# A nanobody against a chitin-binding protein, swap by swap

A tryptophan on a short helix stands out in a site built mostly from strands, where tyrosines and aliphatic side chains lie among acidic ones. The site belongs to a chitin-binding protein from Amycolatopsis arida, and the binder is a nanobody of 113 residues. Every structure and binding outcome here comes from computation, not measurement.

Target sequence, possibly one domain of the protein: MKTRMAGLWQAAQRDNRFTMNVYDQALHGADYYLVYITRQGFDPTRQSLRWSDFELVEEVGRTAPANNTRIDVDAGTRTGRHIVYTIWQASHMDQSYYLCSDVTFSGRR

Starting nanobody: DVQLQASGGGSVQAGGSLRLSCVASQNIAYFYVVGWYRQVPGSQRERVALIIRGRPDYAGSVEGRFTISRDNAKNSIYLQMNNLKPEDSAVYYCRAVRIQDYWGQGTQVTVSS

Predicted starting complex, target first:
Amino acid sequence: MKTRMAGLWQAAQRDNRFTMNVYDQALHGADYYLVYITRQGFDPTRQSLRWSDFELVEEVGRTAPANNTRIDVDAGTRTGRHIVYTIWQASHMDQSYYLCSDVTFSGRR
Amino acid sequence: DVQLQASGGGSVQAGGSLRLSCVASQNIAYFYVVGWYRQVPGSQRERVALIIRGRPDYAGSVEGRFTISRDNAKNSIYLQMNNLKPEDSAVYYCRAVRIQDYWGQGTQVTVSS
Repeated sequence: MKTRMAGLWQAAQRDNRFTMNVYDQALHGADYYLVYITRQGFDPTRQSLRWSDFELVEEVGRTAPANNTRIDVDAGTRTGRHIVYTIWQASHMDQSYYLCSDVTFSGRR
Repeated sequence: DVQLQASGGGSVQAGGSLRLSCVASQNIAYFYVVGWYRQVPGSQRERVALIIRGRPDYAGSVEGRFTISRDNAKNSIYLQMNNLKPEDSAVYYCRAVRIQDYWGQGTQVTVSS
């Protein structure tokens, strides 16, 4: 089933240090990216996801337009199923893009 | 909910200075990005200056003339604008981002030649 998670499904297995690719077809560039991952201990079967469940794990400053931007992310010691949520602030105007991925972390860094 | 109150705008002659202030209703240390954007009617809102986790970043058109700063004790974000030019005339909006965005109401800056 699944290969890309830009609003699609399915939890991908990942090591805790991984590289995320942001595809920028229109060459928007970025003023910044903020990458969040859900806190360890959040259980979606027992509670609804809230913004307070997310922790910032990576930040990237201004980047030039390129079709592909690679962002190295360190999920720390997280294990199990998590959501990776990225805010991408475009350079060309006040436009934000939001990327959401469902990921399972091995705990292996 | 977070509210941002921008102030300090006004009219000045070219070459003059202004200092904009933005006071937040919550502790600004919680925000990962704070900064200033500006907008001329009929145009898109554009970045002026940001602080991204302590690191300032400026639009090329204002670098060297404008200085952004924050004072966590006063819950305030500042923009010191020196050597102002007529093309700096705009409504200036402060912004704060943690995971959601918050915007100030704007303060008008008018620079006459």

Numbering runs sequentially along each chain and follows no antibody scheme. Each mutant is made from, and compared with, the best design so far, called the template. Both chains have a Y32 at the outset, so its owner is always specified.

## Y32W/R53T/R95K

Does Y32W/R53T/R95K, spanning all three of the binder's CDR loops, damage the interface? Yes, binding is predicted to suffer, and the starting design remains the template.

The binder's Y32 lies against target L34, Y36 and L56, whereas tryptophan misses Y36. T53 keeps the arginine's contact with target E59 but no longer reaches L56, and binder R55 loses its salt bridge to E59. K95 retains the hydrogen bond to target Q89 and adds one to target Y32. With the swaps made together, none can be blamed individually.

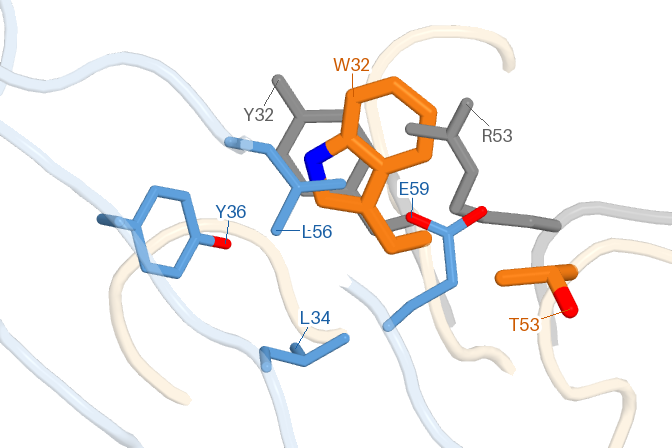
Y32W and R53T near target L34, Y36, L56 and E59, with old side chains in gray, new ones in orange and target residues in blue. Dashes in these pictures mark polar contacts in a single prediction; the text follows the consensus of the predictions, so the two can differ.

## R95A

Does the R95A mutant lose predicted affinity? Yes, it is expected to lose a great deal, and the swap is dropped.

In CDR3, R95 donates a hydrogen bond to target Q89, which alanine cannot do. The mutant cannot be placed on the target with confidence, so there are no new contacts to show whether that bond is the cause.

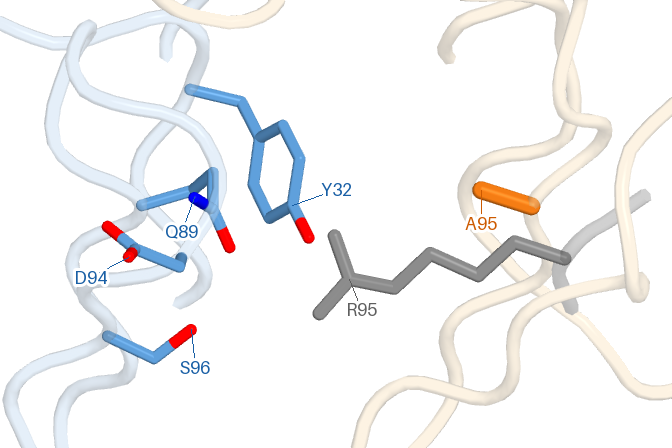
R95A with target Y32, Q89, D94 and S96.

## V33I/R55S/Y58I

Would V33I/R55S/Y58I be expected to raise or lower binding? Neither; predicted binding is about the same, and the template stays.

In CDR1, I33 touches target Y32 and L34 just as valine does. In CDR2, S55 gives up the salt bridge to target E59, and I58 loses the tyrosine's faint contact with target R62. Binder R53 leaves target L56 and forms backbone hydrogen bonds with E59, so losses and gains may cancel.

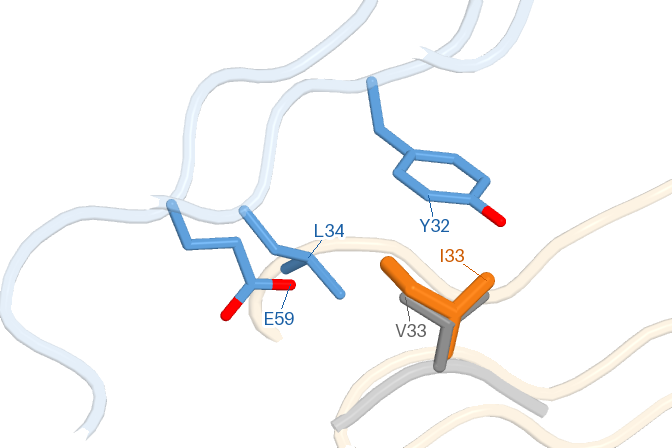
V33I with target Y32, L34 and E59.

## Y32D

What's the verdict on Y32D in the binder's CDR1? Favorable: predicted binding is stronger, and this mutant becomes the template.

Aspartate keeps the ring's contacts with target L34, Y36 and L56 and adds a hydrogen bond to Y36, a natural pairing of carboxylate and tyrosine. CDR3 responds too. The backbone bond to target Y36 passes from binder R98 to I99, R98 bonds to the backbone of target F54, and R95 gains a bond to target Y32. A shorter, polar side chain may let the neighboring loop settle better.

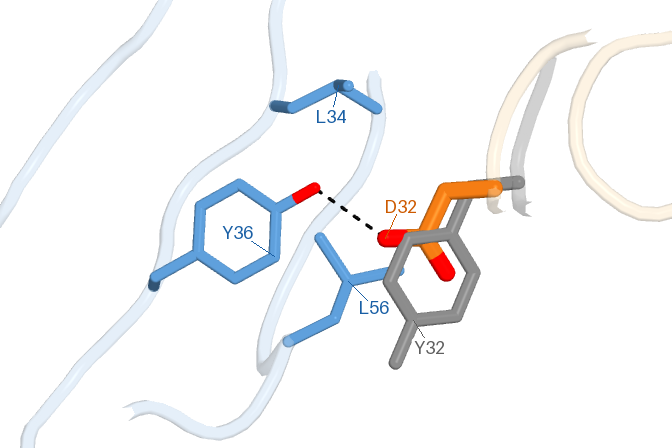
Y32D with target L34, Y36 and L56.

## D32F

Does D32F harm the interface? Yes, binding is expected to weaken, so D32 stays.

Phenylalanine touches target Y36 and L56 but loses L34, and it has no polar group to bond with Y36. The bonds from binder R98 to target F54 and from binder R95 to target Y32 also vanish. Putting a ring back appears to undo much of the CDR3 rearrangement.

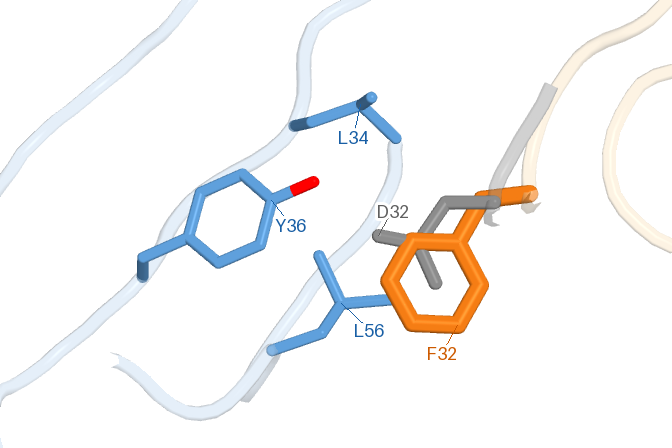
D32F with target L34, Y36 and L56.

## D32M

Does the D32M mutant give up modelled affinity? Yes, the predicted loss is large, and the template is unchanged.

Methionine reaches target L34 and L56 but loses both the packing and the hydrogen bond that aspartate makes with Y36. In CDR3, R98 loses its bond to target F54 and I99 its backbone bond to Y36. A flexible, greasy chain might seem suited to two leucines, but the polar contacts probably matter more here.

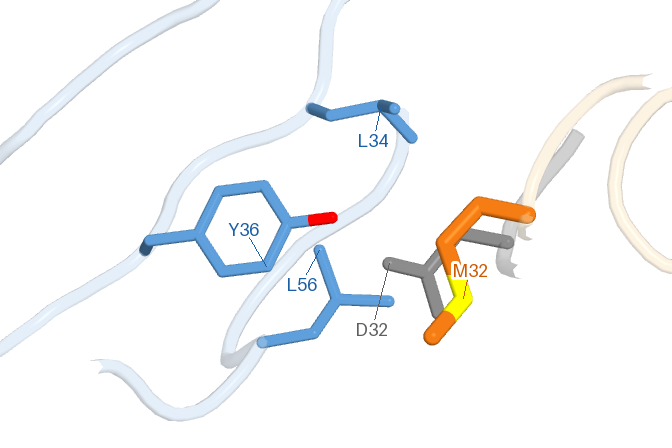
D32M with target L34, Y36 and L56.

## V33S

Is V33S predicted to raise or lower binding? Lower it sharply, most likely, so valine is kept.

Binder V33 rests on target Y32 and L34, while serine touches only the tyrosine. The likely cost comes from replacing a branched nonpolar group with a small hydroxyl-bearing one that leaves the leucine uncovered.

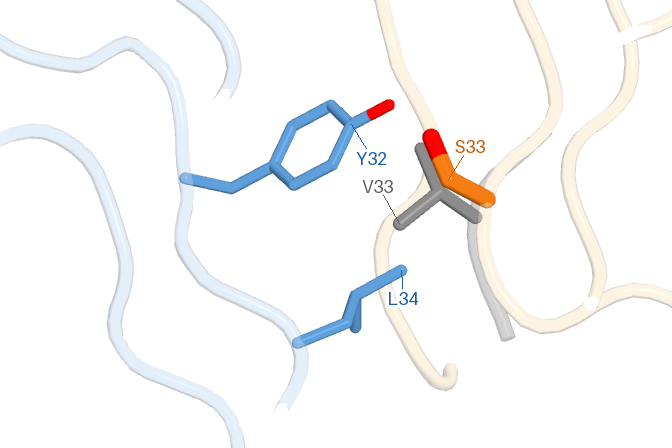
V33S with target Y32 and L34.

## R95T

What's the binding verdict on R95T? Indifferent: no real change is predicted, and R95 stays.

In this template, the arginine hydrogen-bonds to target Y32, Q89 and S96. Threonine makes no lasting contact. Elsewhere, binder Y37 gains a bond to target D31, and binder Q100 stops packing against target W51. The arginine's bonds therefore seem dispensable here. The contacts do not explain why alanine fares so much worse, although it is tested on a different template.

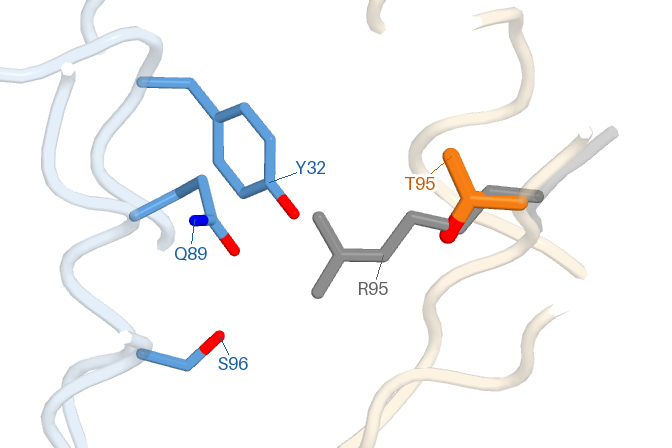
R95T with target Y32, Q89 and S96.

## I99V

Is I99V damaging to the interface? No, it is predicted to benefit binding, and the mutant takes over as the template.

This CDR3 residue sits among the aromatic rings of target Y36, W51, F54 and Y85. Valine, one carbon smaller, touches them all and keeps the backbone bond to Y36, though not the one to Y85. Binder I52 gains contact with target E59, while R95 loses its bond to target Y32. Valine may fit the cluster more comfortably, but the contacts offer no clear reason for the gain.

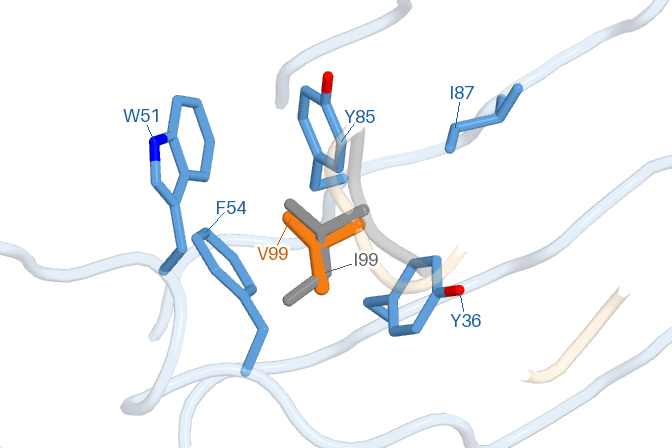
I99V with target Y36, W51, F54, Y85 and I87.

## V33S/R53N/D101N

Is the V33S/R53N/D101N mutant expected to lose affinity? Yes, predicted affinity falls steeply, and none of these swaps is kept.

S33 again loses target L34, and N53 keeps target E59 but loses L56. In CDR3, N101 turns a glancing contact with target Y98 into a hydrogen bond, while binder R98 stops packing against target Y36. Since V33S is very costly by itself, it could account for the drop, leaving the worth of the other two unknown.

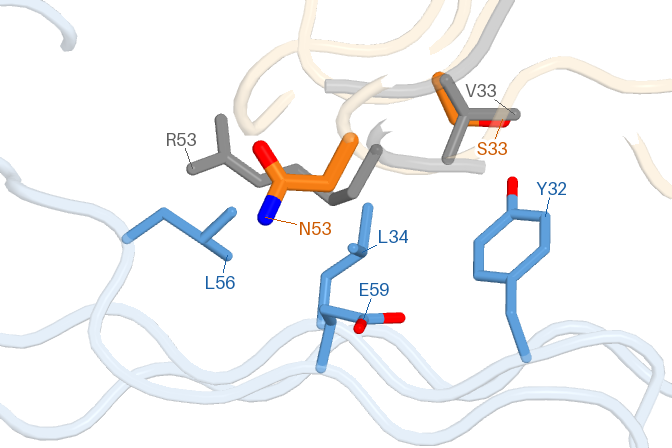
R53N and V33S with target Y32, L34, L56 and E59.

## Q100L

Relative to the template, would Q100L be expected to raise or lower binding? Neither, most likely, so Q100 remains.

This CDR3 glutamine both packs against target W51 and hydrogen-bonds to it. Leucine keeps only the packing, and binder V99 gains a backbone bond to target Y85. The tryptophan seems to accept either a polar or a nonpolar neighbor.

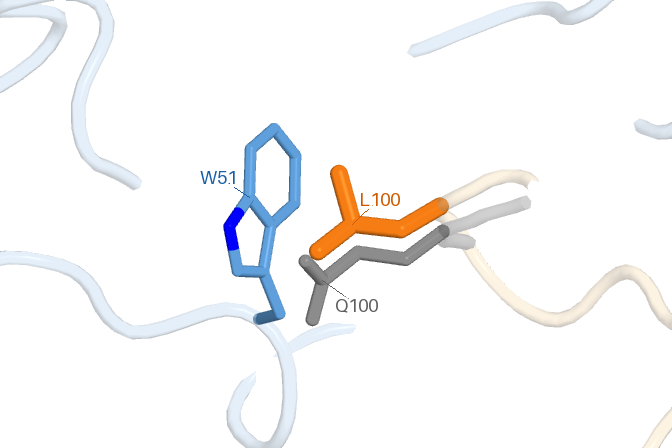
Q100L with target W51.

## Y30S

What's the verdict on Y30S? Indifferent: predicted binding hardly moves, and the swap is not carried forward.

Neither tyrosine nor serine at this CDR1 position holds a steady contact with the target, which probably explains why the ring can go. Binder I52 slips off target E59 at no apparent cost.

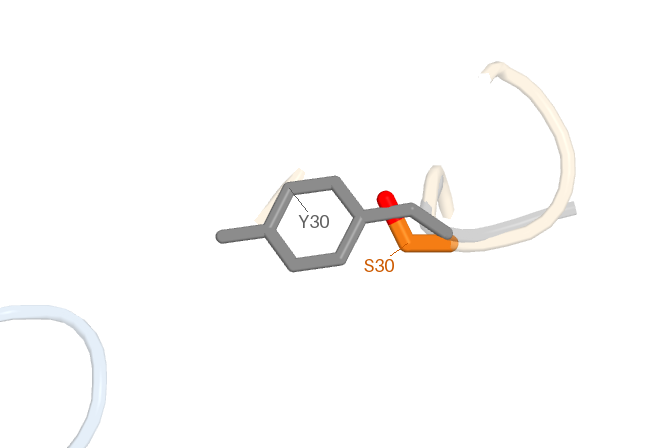
Y30S, with no target residue close enough to be drawn.

## V33D

Does V33D damage the interface? Yes, modelled binding suffers badly, and V33 stays.

Valine covers target Y32 and L34, whereas the aspartate mutant yields no reliable bound structure. A charge in this nonpolar spot would presumably have to shed water with little in return. Aspartate suits position 32, but that preference does not extend to the next residue.

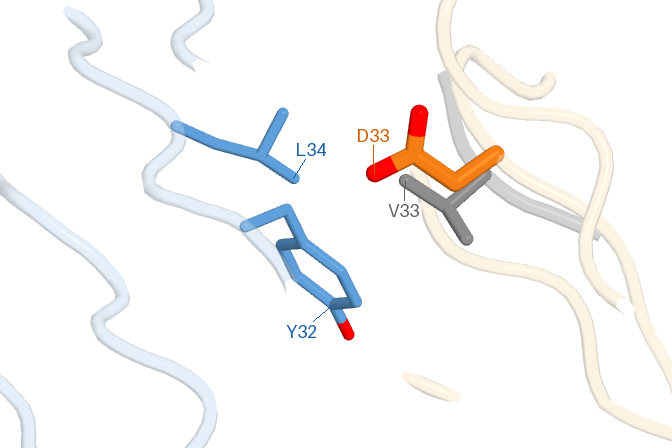
V33D, laid onto the earlier design's pose, with target Y32 and L34.

## D101L

Does the D101L mutant lose computed affinity? No, affinity is predicted to hold about level, and the template stays.

Aspartate only grazes target Y98, while leucine packs against both I87 and Y98. Binder V99 gains a backbone bond to target Y85, but binder I52 and R98 lose their packing on target E59 and Y36, respectively. The added hydrophobic contact may be offset by those losses.

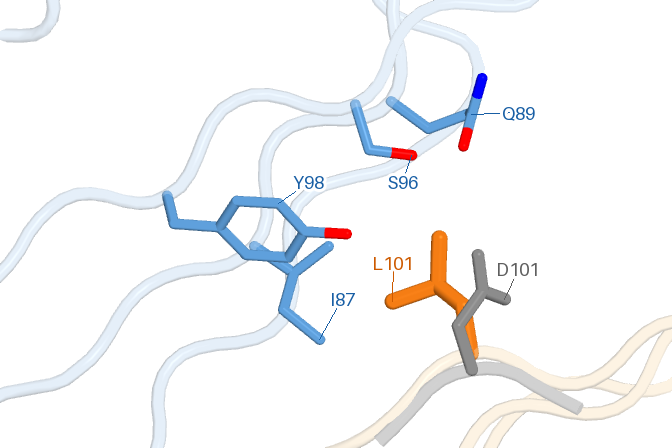
D101L with target I87, Q89, S96 and Y98.

## D32W

Would D32W be expected to raise or lower binding? Lower it greatly, most likely, so aspartate is retained.

Like aspartate, tryptophan touches target L34, Y36 and L56 and hydrogen-bonds to Y36. The differences lie in CDR3, where R98 loses its packing on Y36 and its bond to target F54, and the backbone bond to Y36 moves from V99 back to R98. Bonding to Y36 is apparently not enough, and the bulky ring may displace the neighboring loop.

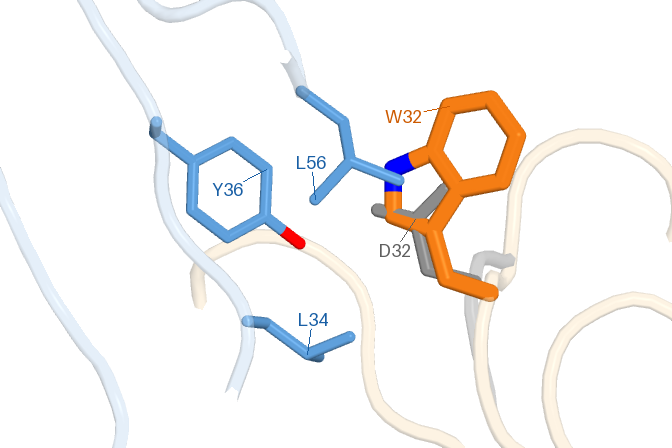
D32W with target L34, Y36 and L56.

## D32F with V99 in place

What's the verdict on D32F now that the template carries V99? Unfavorable: predicted binding is much weaker, and the swap is dropped.

This time phenylalanine touches target L34 as well as Y36 and L56, but still lacks aspartate's hydrogen bond. Binder V33 loses L34, and binder R98 loses its packing on Y36 and its bond to target F54. Binder R53 gains a salt bridge to target E59, while binder D57 comes near the like charge of target D31. Again, a large side chain seems to unsettle its neighbors.

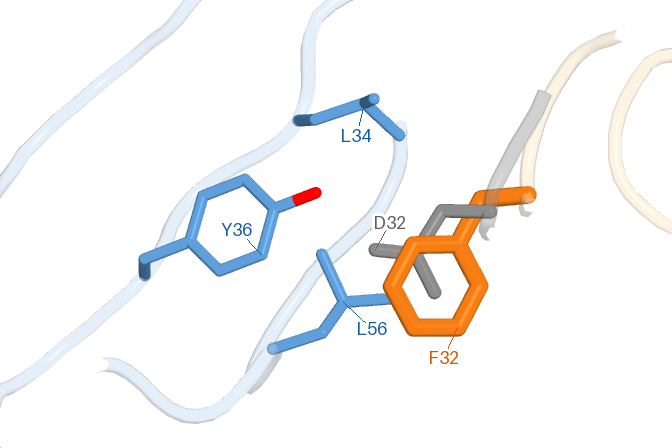
D32F with target L34, Y36 and L56.

## A29S/I52V/R55K

Does A29S/I52V/R55K hurt the interface? No, it is expected to benefit binding, and the mutant becomes the template.

Position 29 in CDR1 makes no steady contact before or after. In CDR2, V52 keeps isoleucine's contacts with target Y32 and E59, while K55 gives up the salt bridge to E59. Binder R53 leaves target L56 and forms backbone hydrogen bonds with E59, as it does in the mutant containing R55S, and binder D57 packs against target R62. CDR2 may sit better this way, but no single swap can take the credit.

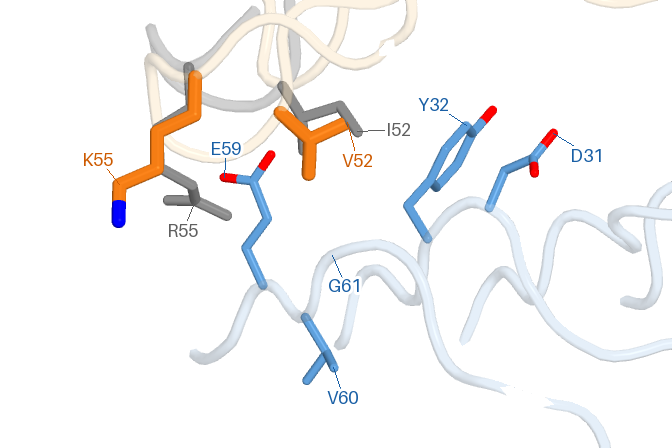
I52V and R55K with target D31, Y32, E59, V60 and G61.

## The best design

The best design carries A29S/Y32D/I52V/R55K/I99V. It is predicted to bind far better than the starting nanobody, and its interface is modelled with confidence.

Final sequence: DVQLQASGGGSVQAGGSLRLSCVASQNISYFDVVGWYRQVPGSQRERVALIVRGKPDYAGSVEGRFTISRDNAKNSIYLQMNNLKPEDSAVYYCRAVRVQDYWGQGTQVTVSS

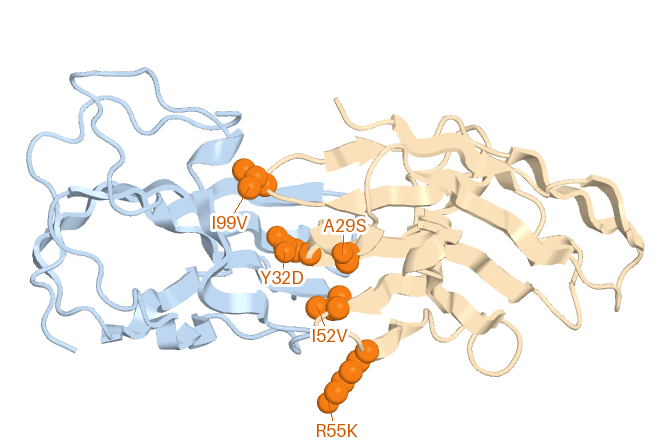
The whole final complex, with the target in pale blue, the binder in pale orange and the side chains that differ from the start as orange spheres.

## What this target wants from a binder

The predictions favor an interface centered on binder positions 32, 33 and 99. At 32, they favor a short, polar aspartate that bonds to target Y36 and seems to leave room for CDR3. At 33, they favor a branched hydrophobic residue over target Y32 and L34: valine, or possibly isoleucine. At 99, valine is preferred to isoleucine among target Y36, W51, F54 and Y85.

Around this core, binder V52 and R53 meet target E59, and the salt bridge from position 55 appears optional. Binder R45, R47 and D57 pair with target D94, D31 and R62, respectively, though no swap tests their worth. There is some freedom at binder positions 30, 100 and 101, and threonine can stand in for R95 in the one template where it is tried.

The predictions argue against aromatic rings or methionine at 32, serine or aspartate at 33, and alanine at 95, at least in the starting design.